A nanobody against a Streptomyces discoidin domain-containing protein

The target was a discoidin domain-containing protein from Streptomyces, possibly just one domain of it. The site comprised several strands and adjoining loops, mostly toward the end of the chain.

Target sequence: MHRPGLLQLPVGWGARTQTLTLGGSTDGTTFTTLKSSAAHTFDPSTRNTVTLTFPAATQRYFRVTITANSGWPAGQVSEFQIWTS

Starting nanobody: EVQLVESGGGLVQPGGSLRLSCAASGRTSSANPMAWYRQAPGKGRELVAGITSDGTTNYADSVKGRFTISRDNAKNTLYLQMNSLRPEDTAVYYCVALKFKVVPGPPITVIIIRYWGQGTLVTVSS

The predicted pose of the binder on its target:
Amino acid sequence: MHRPGLLQLPVGWGARTQTLTLGGSTDGTTFTTLKSSAAHTFDPSTRNTVTLTFPAATQRYFRVTITANSGWPAGQVSEFQIWTS
Amino acid sequence: EVQLVESGGGLVQPGGSLRLSCAASGRTSSANPMAWYRQAPGKGRELVAGITSDGTTNYADSVKGRFTISRDNAKNTLYLQMNSLRPEDTAVYYCVALKFKVVPGPPITVIIIRYWGQGTLVTVSS
């Protein structure tokens, strides 16, 4: 079963593209890839929200690895939500 | 470490009201996003309501207009006001907080840790 997860930046920030990978873990040490590396656009017109679809996750830990950001020389995440279990 | 303790669950008749509380302690801040999840018997956990670090709220369609999430930053406490309760709202309700840990280096990594409370049971039955 796949569930949407949301990554978000503050609503008032300007648009940017971040290249990122999402991983999940139950113990904080061993991570399984949930979404492979891809570019994602955070845009104020969509409330700076990116939706990722991945298998239903009960993991305590998630890891966002950010290799590129068009708006800042480092990765940025301010919110993370899993909409349904 | 973050500790979350829910309270306020109980038995209530349909149409009734309850207010859930979640006291957060440990290494937390008012900037942490928080949420209420619930798990009905035989079902998975579902998001009920969330509050972002900047205070924006969101709700599952099934509870909009009936439930209100709020947070008292001075007391580090999350609330869920539940009105017009229905039998379908029967579930264990969990408080959740997110903590972000930035790991420097190329590439930069953000670890997102979900902390869960023990849950508080809400039963809506005549």
């Amino acid at each position: 079963m796949h569930r949407p997860g949301l990554l978000q930046l503050p609503v008032g920030w300007g648009a940017r593209t971040q290249t990122l990978t999402l991983g999940g873990s139950t113990d904080g040490t061993t991570f399984t890839t949930l979404k492979s590396s891809a570019a994602h656009t955070f845009d104020p017109s969509t409330r700076n929200t990116v939706t990722l679809t991945f298998p239903a996750a009960t993991q305590r830990y998630f890891r966002v690895t950010i290799t590129a950001n068009s708006g800042w020389p480092a990765g940025q995440v301010s919110e993370f939500q899993i909409w349904t279990s | 470490e973050v500790q979350l303790v829910e309270s306020g669950g109980g038995l209530v008749q349909p149409g009734g009201s309850l207010r859930l509380s979640c006291a957060a302690s440990g290494r937390t801040s008012s900037a942490n996003p928080m949420a209420w999840y619930r798990q009905a018997p035989g079902k998975g956990r579902e998001l009920v309501a969330g509050i972002t670090s900047d205070g924006t709220t969101n709700y599952a369609d099934s509870v909009k207009g009936r439930f209100t999430i709020s947070r008292d930053n001075a007391k580090n406490t999350l609330y869920l006001q539940m009105n017009s309760l229905r039998p379908e709202d029967t579930a264990v309700y969990y408080c959740v907080a997110l903590k972000f840990k930035v790991v420097p280096g190329p590439p930069i990594t953000v670890i997102i840790i979900r902390y869960w409370g023990q849950g508080t049971l809400v039963t809506v039955s005549s």

All structures and effects on binding were computed, so they are plausible estimates and not measurements. Numbering runs sequentially along each chain, without an antibody scheme.

The binder's CDR3 loop initially lay alongside a target strand, with Ile108, Val110, Ile112 and Arg114 making backbone hydrogen bonds to target Ile66, Val64, Phe62 and Arg60, respectively. Residues from all three CDRs and the framework met a second stretch, from target Ser78 to Trp83.

The first variant combined Val110Ile and Arg114Asp. Per the model, binding moved downward relative to the start, and the binder could not be placed reliably. Arg114 had hydrogen-bonded to the backbone of target Ala57 and Gln59 and rested against Phe62. Aspartate is shorter and cannot donate such bonds, a plausible cause, although neither change was tested alone.

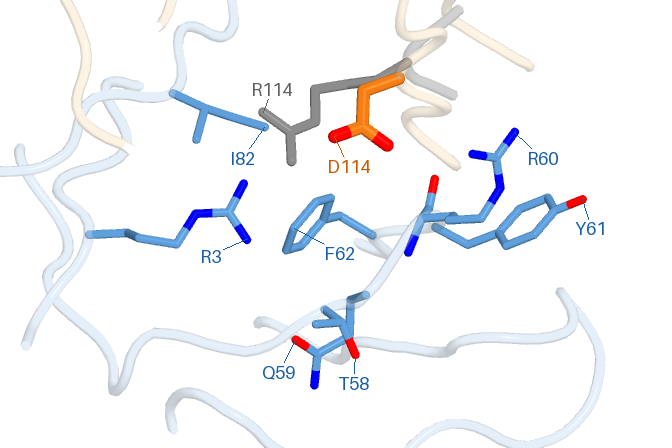
Arg114Asp near target Gln59, Arg60 and Phe62, with the old side chain gray, the new one orange and target residues blue. Each close-up shows one of several predicted models, with close polar atoms joined by dashes; some don't hold up in repeat predictions, and the text doesn't count them.

Where Pro33Ser, Ser53Lys, Val110Thr and Arg114Leu were made, predicted affinity slipped, and no dependable arrangement emerged. Leucine also lacks arginine's hydrogen-bond donors, while threonine put a hydroxyl where Val110 had touched target Val77. The changes beside target Glu79, at binder positions 33 and 53, may have contributed too.

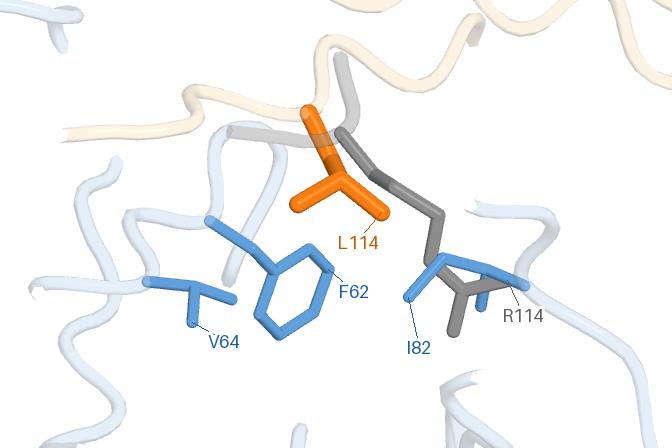
Arg114Leu with target Phe62, Val64 and Ile82, the old binder laid onto the new pose.

The model suggested that Ile111Gln left affinity far lower than before. Ile111 had lain against target Arg63, whose long side chain offers a hydrocarbon surface as well as a charge. A polar amide probably covered that surface poorly, though the new geometry was too uncertain to show it.

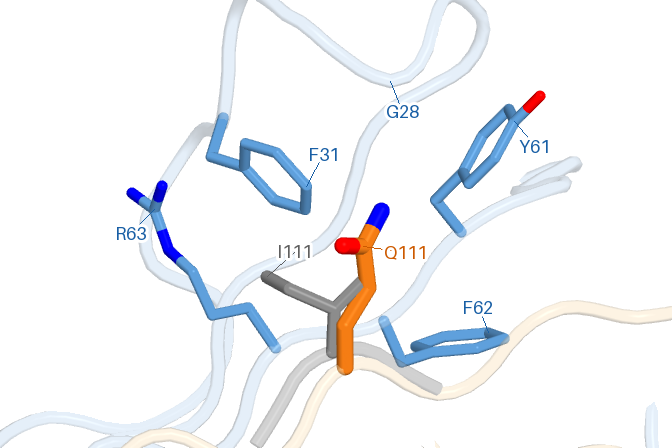
Ile111Gln among target Phe31, Tyr61, Phe62 and Arg63.

After Asn58Leu and Ile112Glu, modelled binding moved sharply downward, with no trustworthy placement. Asn58 had touched target Trp83, and Ile112 had nestled against target Phe62 and Phe80. Burying a carboxylate among aromatic rings is costly, which made the glutamate the likelier culprit.

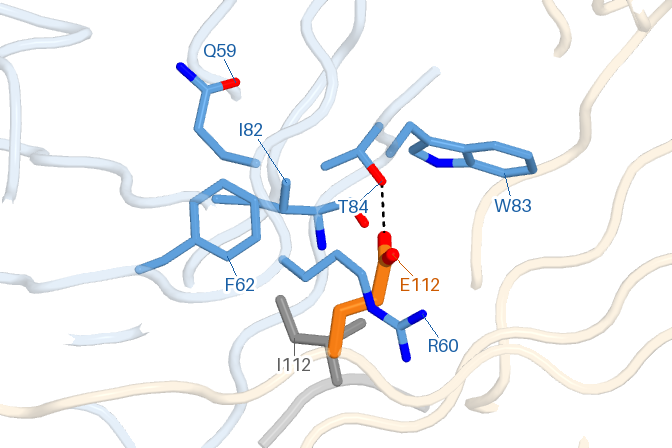
Ile112Glu with target Arg60, Phe62 and Ile82, the old binder superimposed on the new pose.

Where Asn58Leu was paired with Ile108Met, predicted affinity was roughly preserved. Leu58 still touched target Trp83, while Met108 kept the backbone bond to target Ile66 and shifted its packing from Ala74 to Gly75. This tolerance strengthened the suspicion against Ile112Glu. Neither change was kept.

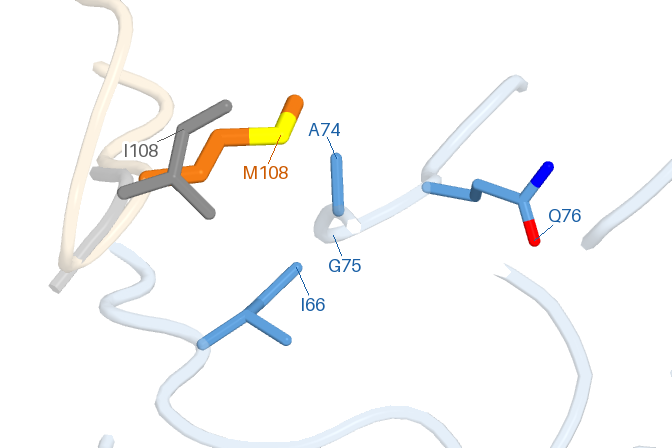
Ile108Met beside target Ile66, Ala74 and Gly75.

The model suggested that Pro33Thr, Val103Thr, Ile108Arg and Arg114Gln together left affinity lower, and the complex was poorly defined. Val103 had made no steady contact, so the loss more likely came from the interface positions. Glutamine, for instance, may not have reached the target backbone as Arg114 had.

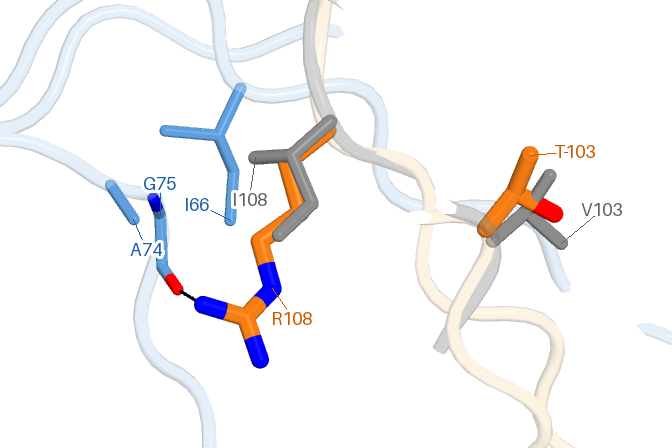
Ile108Arg and Val103Thr, shown with target Ile66, Ala74 and Gly75.

Per the model, binding after Phe100Met moved neither up nor down appreciably. Phenylalanine had touched target Ser78 and Glu79, and methionine retained the Ser78 contact. A flexible nonpolar chain apparently could stand in for the ring, but the change was not adopted.

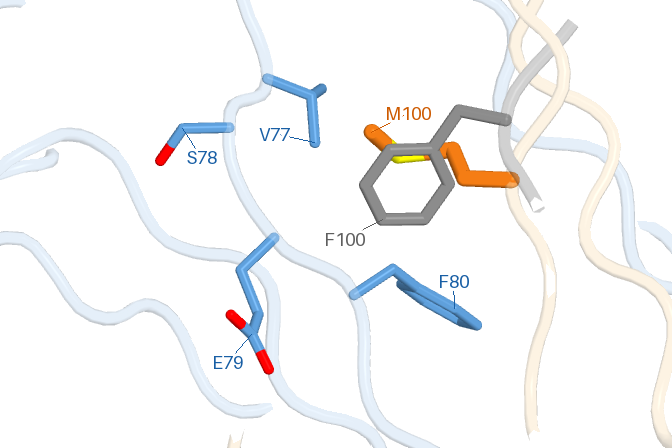
Phe100Met alongside target Val77, Ser78, Glu79 and Phe80.

Where Ile112Tyr was made, computed affinity slipped, and the binder's position became uncertain. Tyrosine might seem a natural partner for target Phe62 and Phe80, but it is larger than isoleucine and carries a hydroxyl. Together with the glutamate variant, this suggested a preference for a compact hydrophobic side chain.

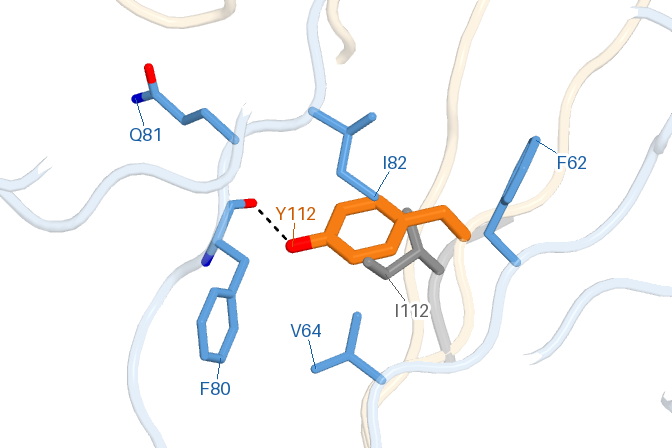
Ile112Tyr among target Phe62, Val64, Phe80 and Ile82.

The model suggested that Thr56Asp left affinity about where it was. Threonine had only grazed target Arg47, whereas aspartate formed a salt bridge with it, and a few contacts shifted elsewhere. Such a bridge may only repay the cost of stripping water from both charges. The start remained the best design so far.

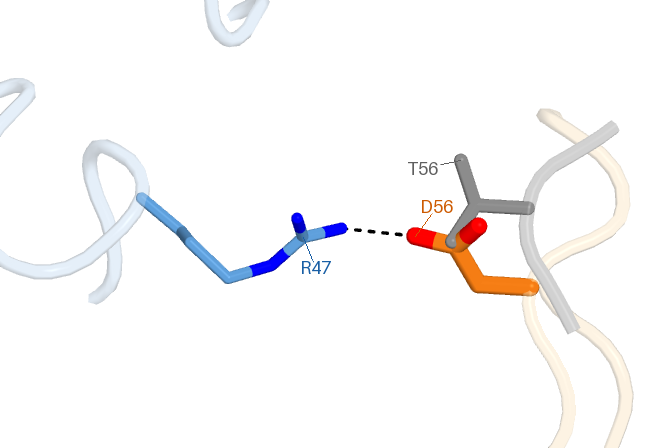
Thr56Asp opposite target Arg47.

After Pro33His and Ile108Val, modelled binding stayed about level. Pro33 had leaned on target Glu79; histidine hydrogen-bonded to it and reached target Gln81. Val108 preserved the backbone pairing. However, binder Leu98 and Phe100 lost contact with target Phe80 and Ser78, respectively, perhaps offsetting the gains. Both changes were set aside.

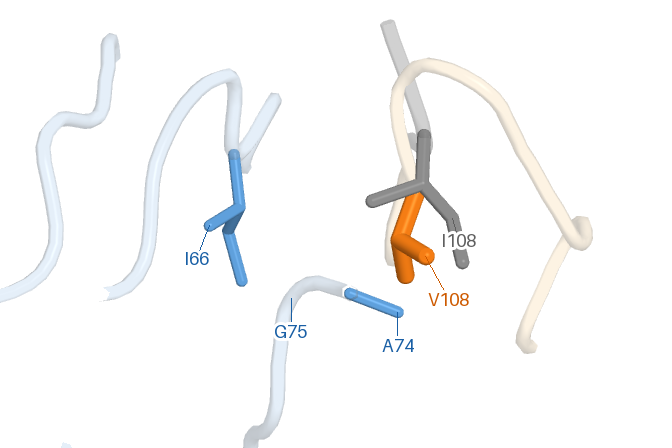
Ile108Val next to target Ile66, Ala74 and Gly75.

Where Pro33Tyr was made alone, predicted affinity climbed. Packing at this position moved from target Glu79 to Gln81, whose flat amide can lie against an aromatic ring. Binder Thr52 also reached that glutamine, and Phe100 gained target Phe80, although contacts with target Ser78 and Ala74 lapsed. The larger side chain probably filled this region better, and the variant became the best design so far.

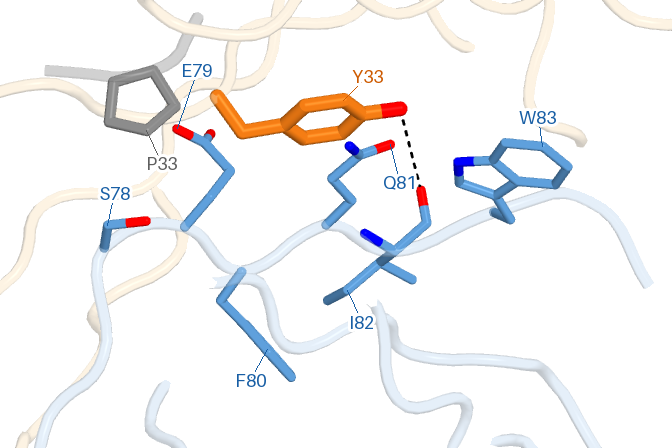
Pro33Tyr along the target stretch from Ser78 to Trp83.

The model suggested that adding Thr56Val, Phe100Tyr, Val110Leu and Ile111Pro left affinity far lower, without a reliable structure. Ile111 had touched target Arg63 from between two backbone-paired binder residues. Proline fits strands poorly and could have distorted that pairing, although its effect could not be separated from the others.

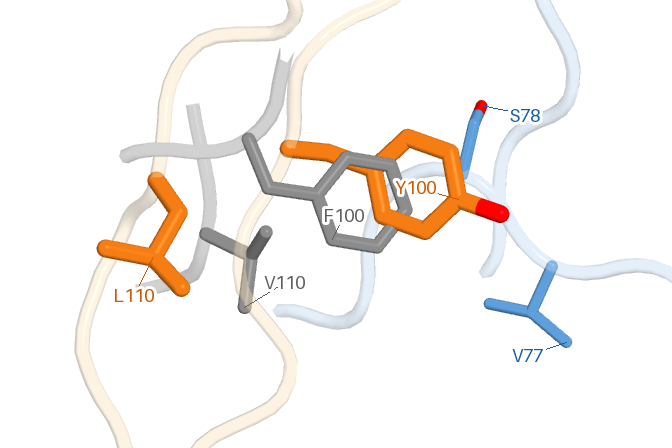
Val110Leu and Phe100Tyr with target Val77 and Ser78, the old binder overlaid on the new pose.

Per the model, binding after Asn32Arg and Thr109Glu moved upward. Asn32 had scarcely reached the target, but arginine hydrogen-bonded to the backbone of target Ser78. Thr109 had simply rested on target Arg63, whereas glutamate added a salt bridge to it and a hydrogen bond to target Thr65. Binder Ser53 also gained a backbone hydrogen bond to target Glu79. Either longer side chain could have helped by reaching polar partners, and both were carried forward.

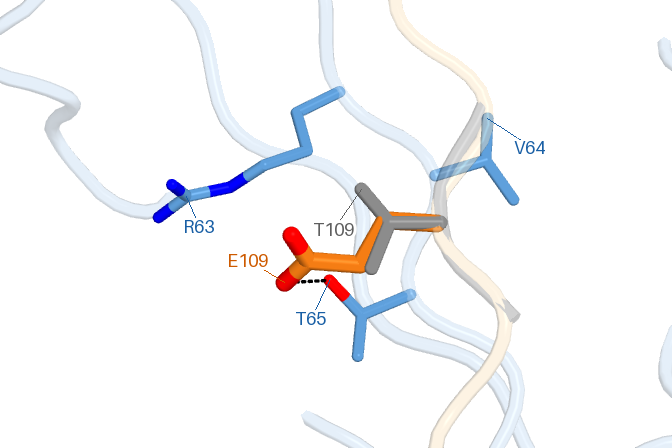
Thr109Glu facing target Arg63, Val64 and Thr65.

Where Arg32Ser and Ile111Ala were made, predicted affinity fell steeply. Ser32 lost the bond to target Ser78, and binder Ser53 lost its bond to target Glu79. Ala111 no longer covered target Arg63. Both replacements seemed too short, and the result agreed with the earlier sensitivity of binder position 111 without isolating it.

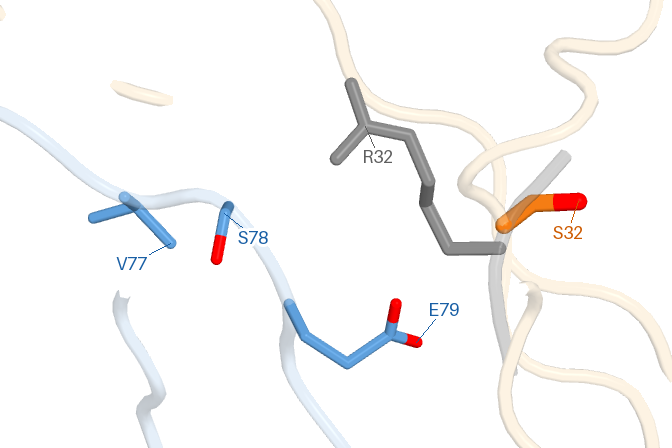
Arg32Ser near target Val77, Ser78 and Glu79.

The model suggested that Ala31Ile, Ile108Asn, Val110Ile and Ile113Thr left affinity higher than before. Asn108 kept its backbone bond to target Ile66 and added a hydrogen bond to the backbone of target Gly75, which isoleucine's side chain could not make. Ile110 regained contact with target Val77, and Thr113 touched target Arg60 as well as Tyr61. Ile31 found no steady partner, and binder Ile112 lost its packing against target Phe62. All four changes entered the best design so far, with the credit unresolved. That Val110Ile was tolerated here pointed toward Arg114Asp as the trouble in the first variant.

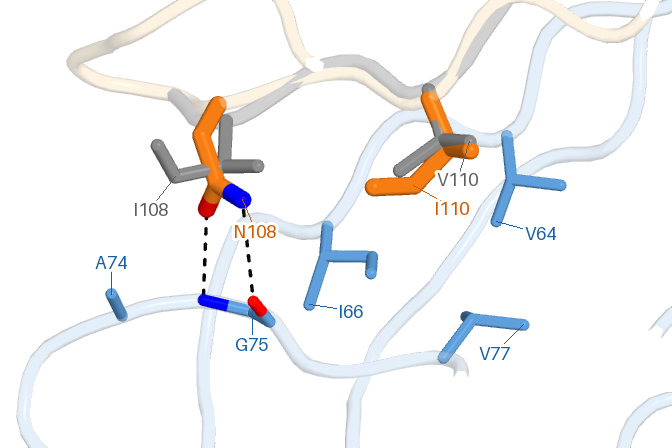
Ile108Asn and Val110Ile with target Val64, Ile66, Gly75 and Val77.

After Tyr33Pro and Asn108Ile, which restored two starting residues, modelled binding moved far downward. Pro33 still touched target Gln81 but lost the backbone hydrogen bond that Tyr33 by then made to target Glu79, consistent with proline's lack of an amide hydrogen. Ile108 lost its hold on target Gly75, and binder Tyr37 parted from target Thr84 and Ser85. Either reversal could have mattered.

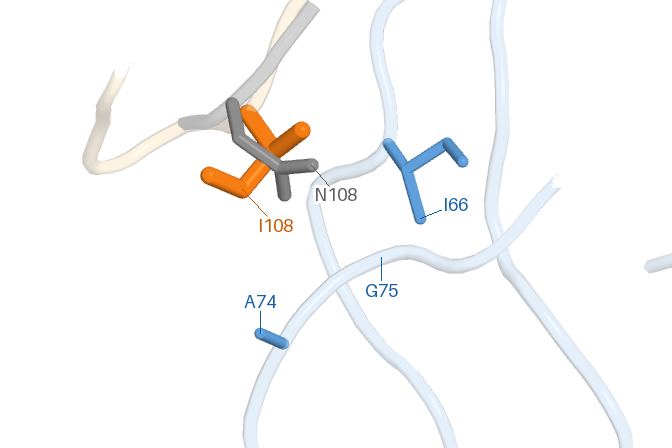
Asn108Ile beside target Ile66, Ala74 and Gly75.

Where Asn58Phe, Pro107Phe, Asn108Leu and Thr113Met were made, predicted affinity dropped sharply. Phe58 still touched target Trp83, and Phe107 spread over a wider surface, including target Asn69 and Pro73. Yet Leu108 lacked the hydrogen bond to target Gly75, and Met113 lost target Arg60. Target Glu79 also lost its bond with binder Tyr33 and sat near the like charge of binder Asp54. The added nonpolar contact apparently could not compensate for poorer polar interactions.

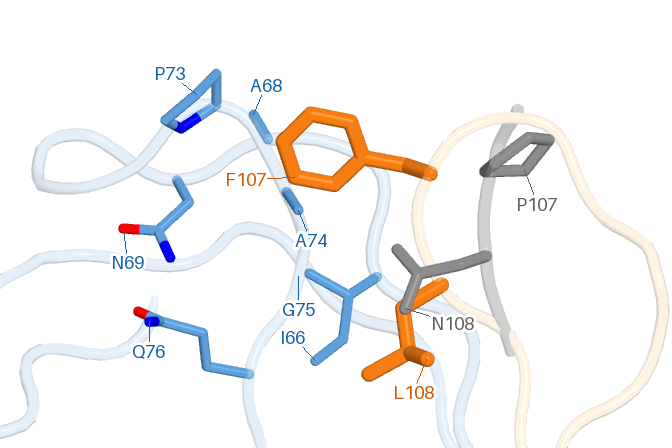
Pro107Phe and Asn108Leu among target Ile66, Asn69, Pro73, Gly75 and Gln76.

The best design overall carried Ala31Ile, Asn32Arg, Pro33Tyr, Ile108Asn, Thr109Glu, Val110Ile and Ile113Thr, and was predicted to bind far better than the start.

Final sequence: EVQLVESGGGLVQPGGSLRLSCAASGRTSSIRYMAWYRQAPGKGRELVAGITSDGTTNYADSVKGRFTISRDNAKNTLYLQMNSLRPEDTAVYYCVALKFKVVPGPPNEIIITRYWGQGTLVTVSS

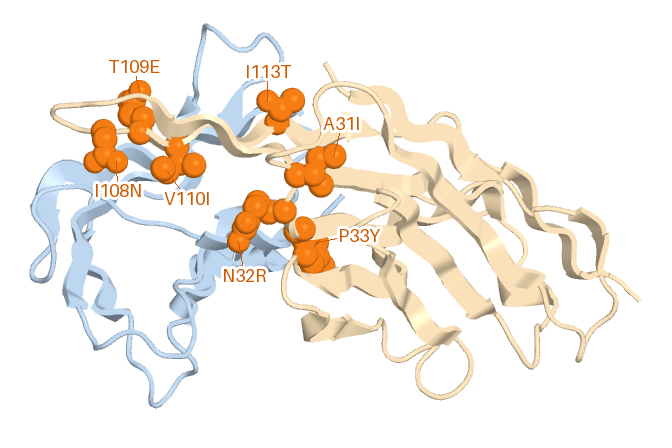
The whole final complex, with the target pale blue, the binder pale orange and side chains that differ from the start as orange spheres.

The predictions favored a binder whose CDR3 paired with the target backbone through positions 108, 110, 112 and 114. Along that strand, they favored asparagine at 108 for the backbone of target Gly75, glutamate at 109 for target Arg63 and Thr65, branched hydrophobic residues at 110 to 112, and arginine at 114 for nearby target backbone groups. On the second stretch, they favored tyrosine at binder position 33 against target Gln81, and arginine at 32, which in the final design bonded to target Ser78 and formed a salt bridge with Glu79. Binder Tyr37, Leu47, Leu98 and Phe100 supplied supporting contacts. Among the gains, only Pro33Tyr was established alone.

The predictions argued against glutamine at binder position 111 and tyrosine at 112. With less certainty, because the changes came in groups, they also argued against alanine or proline at 111, a negative charge at 112, replacing Arg114, and trading the hydrogen bond of Asn108 for nonpolar bulk.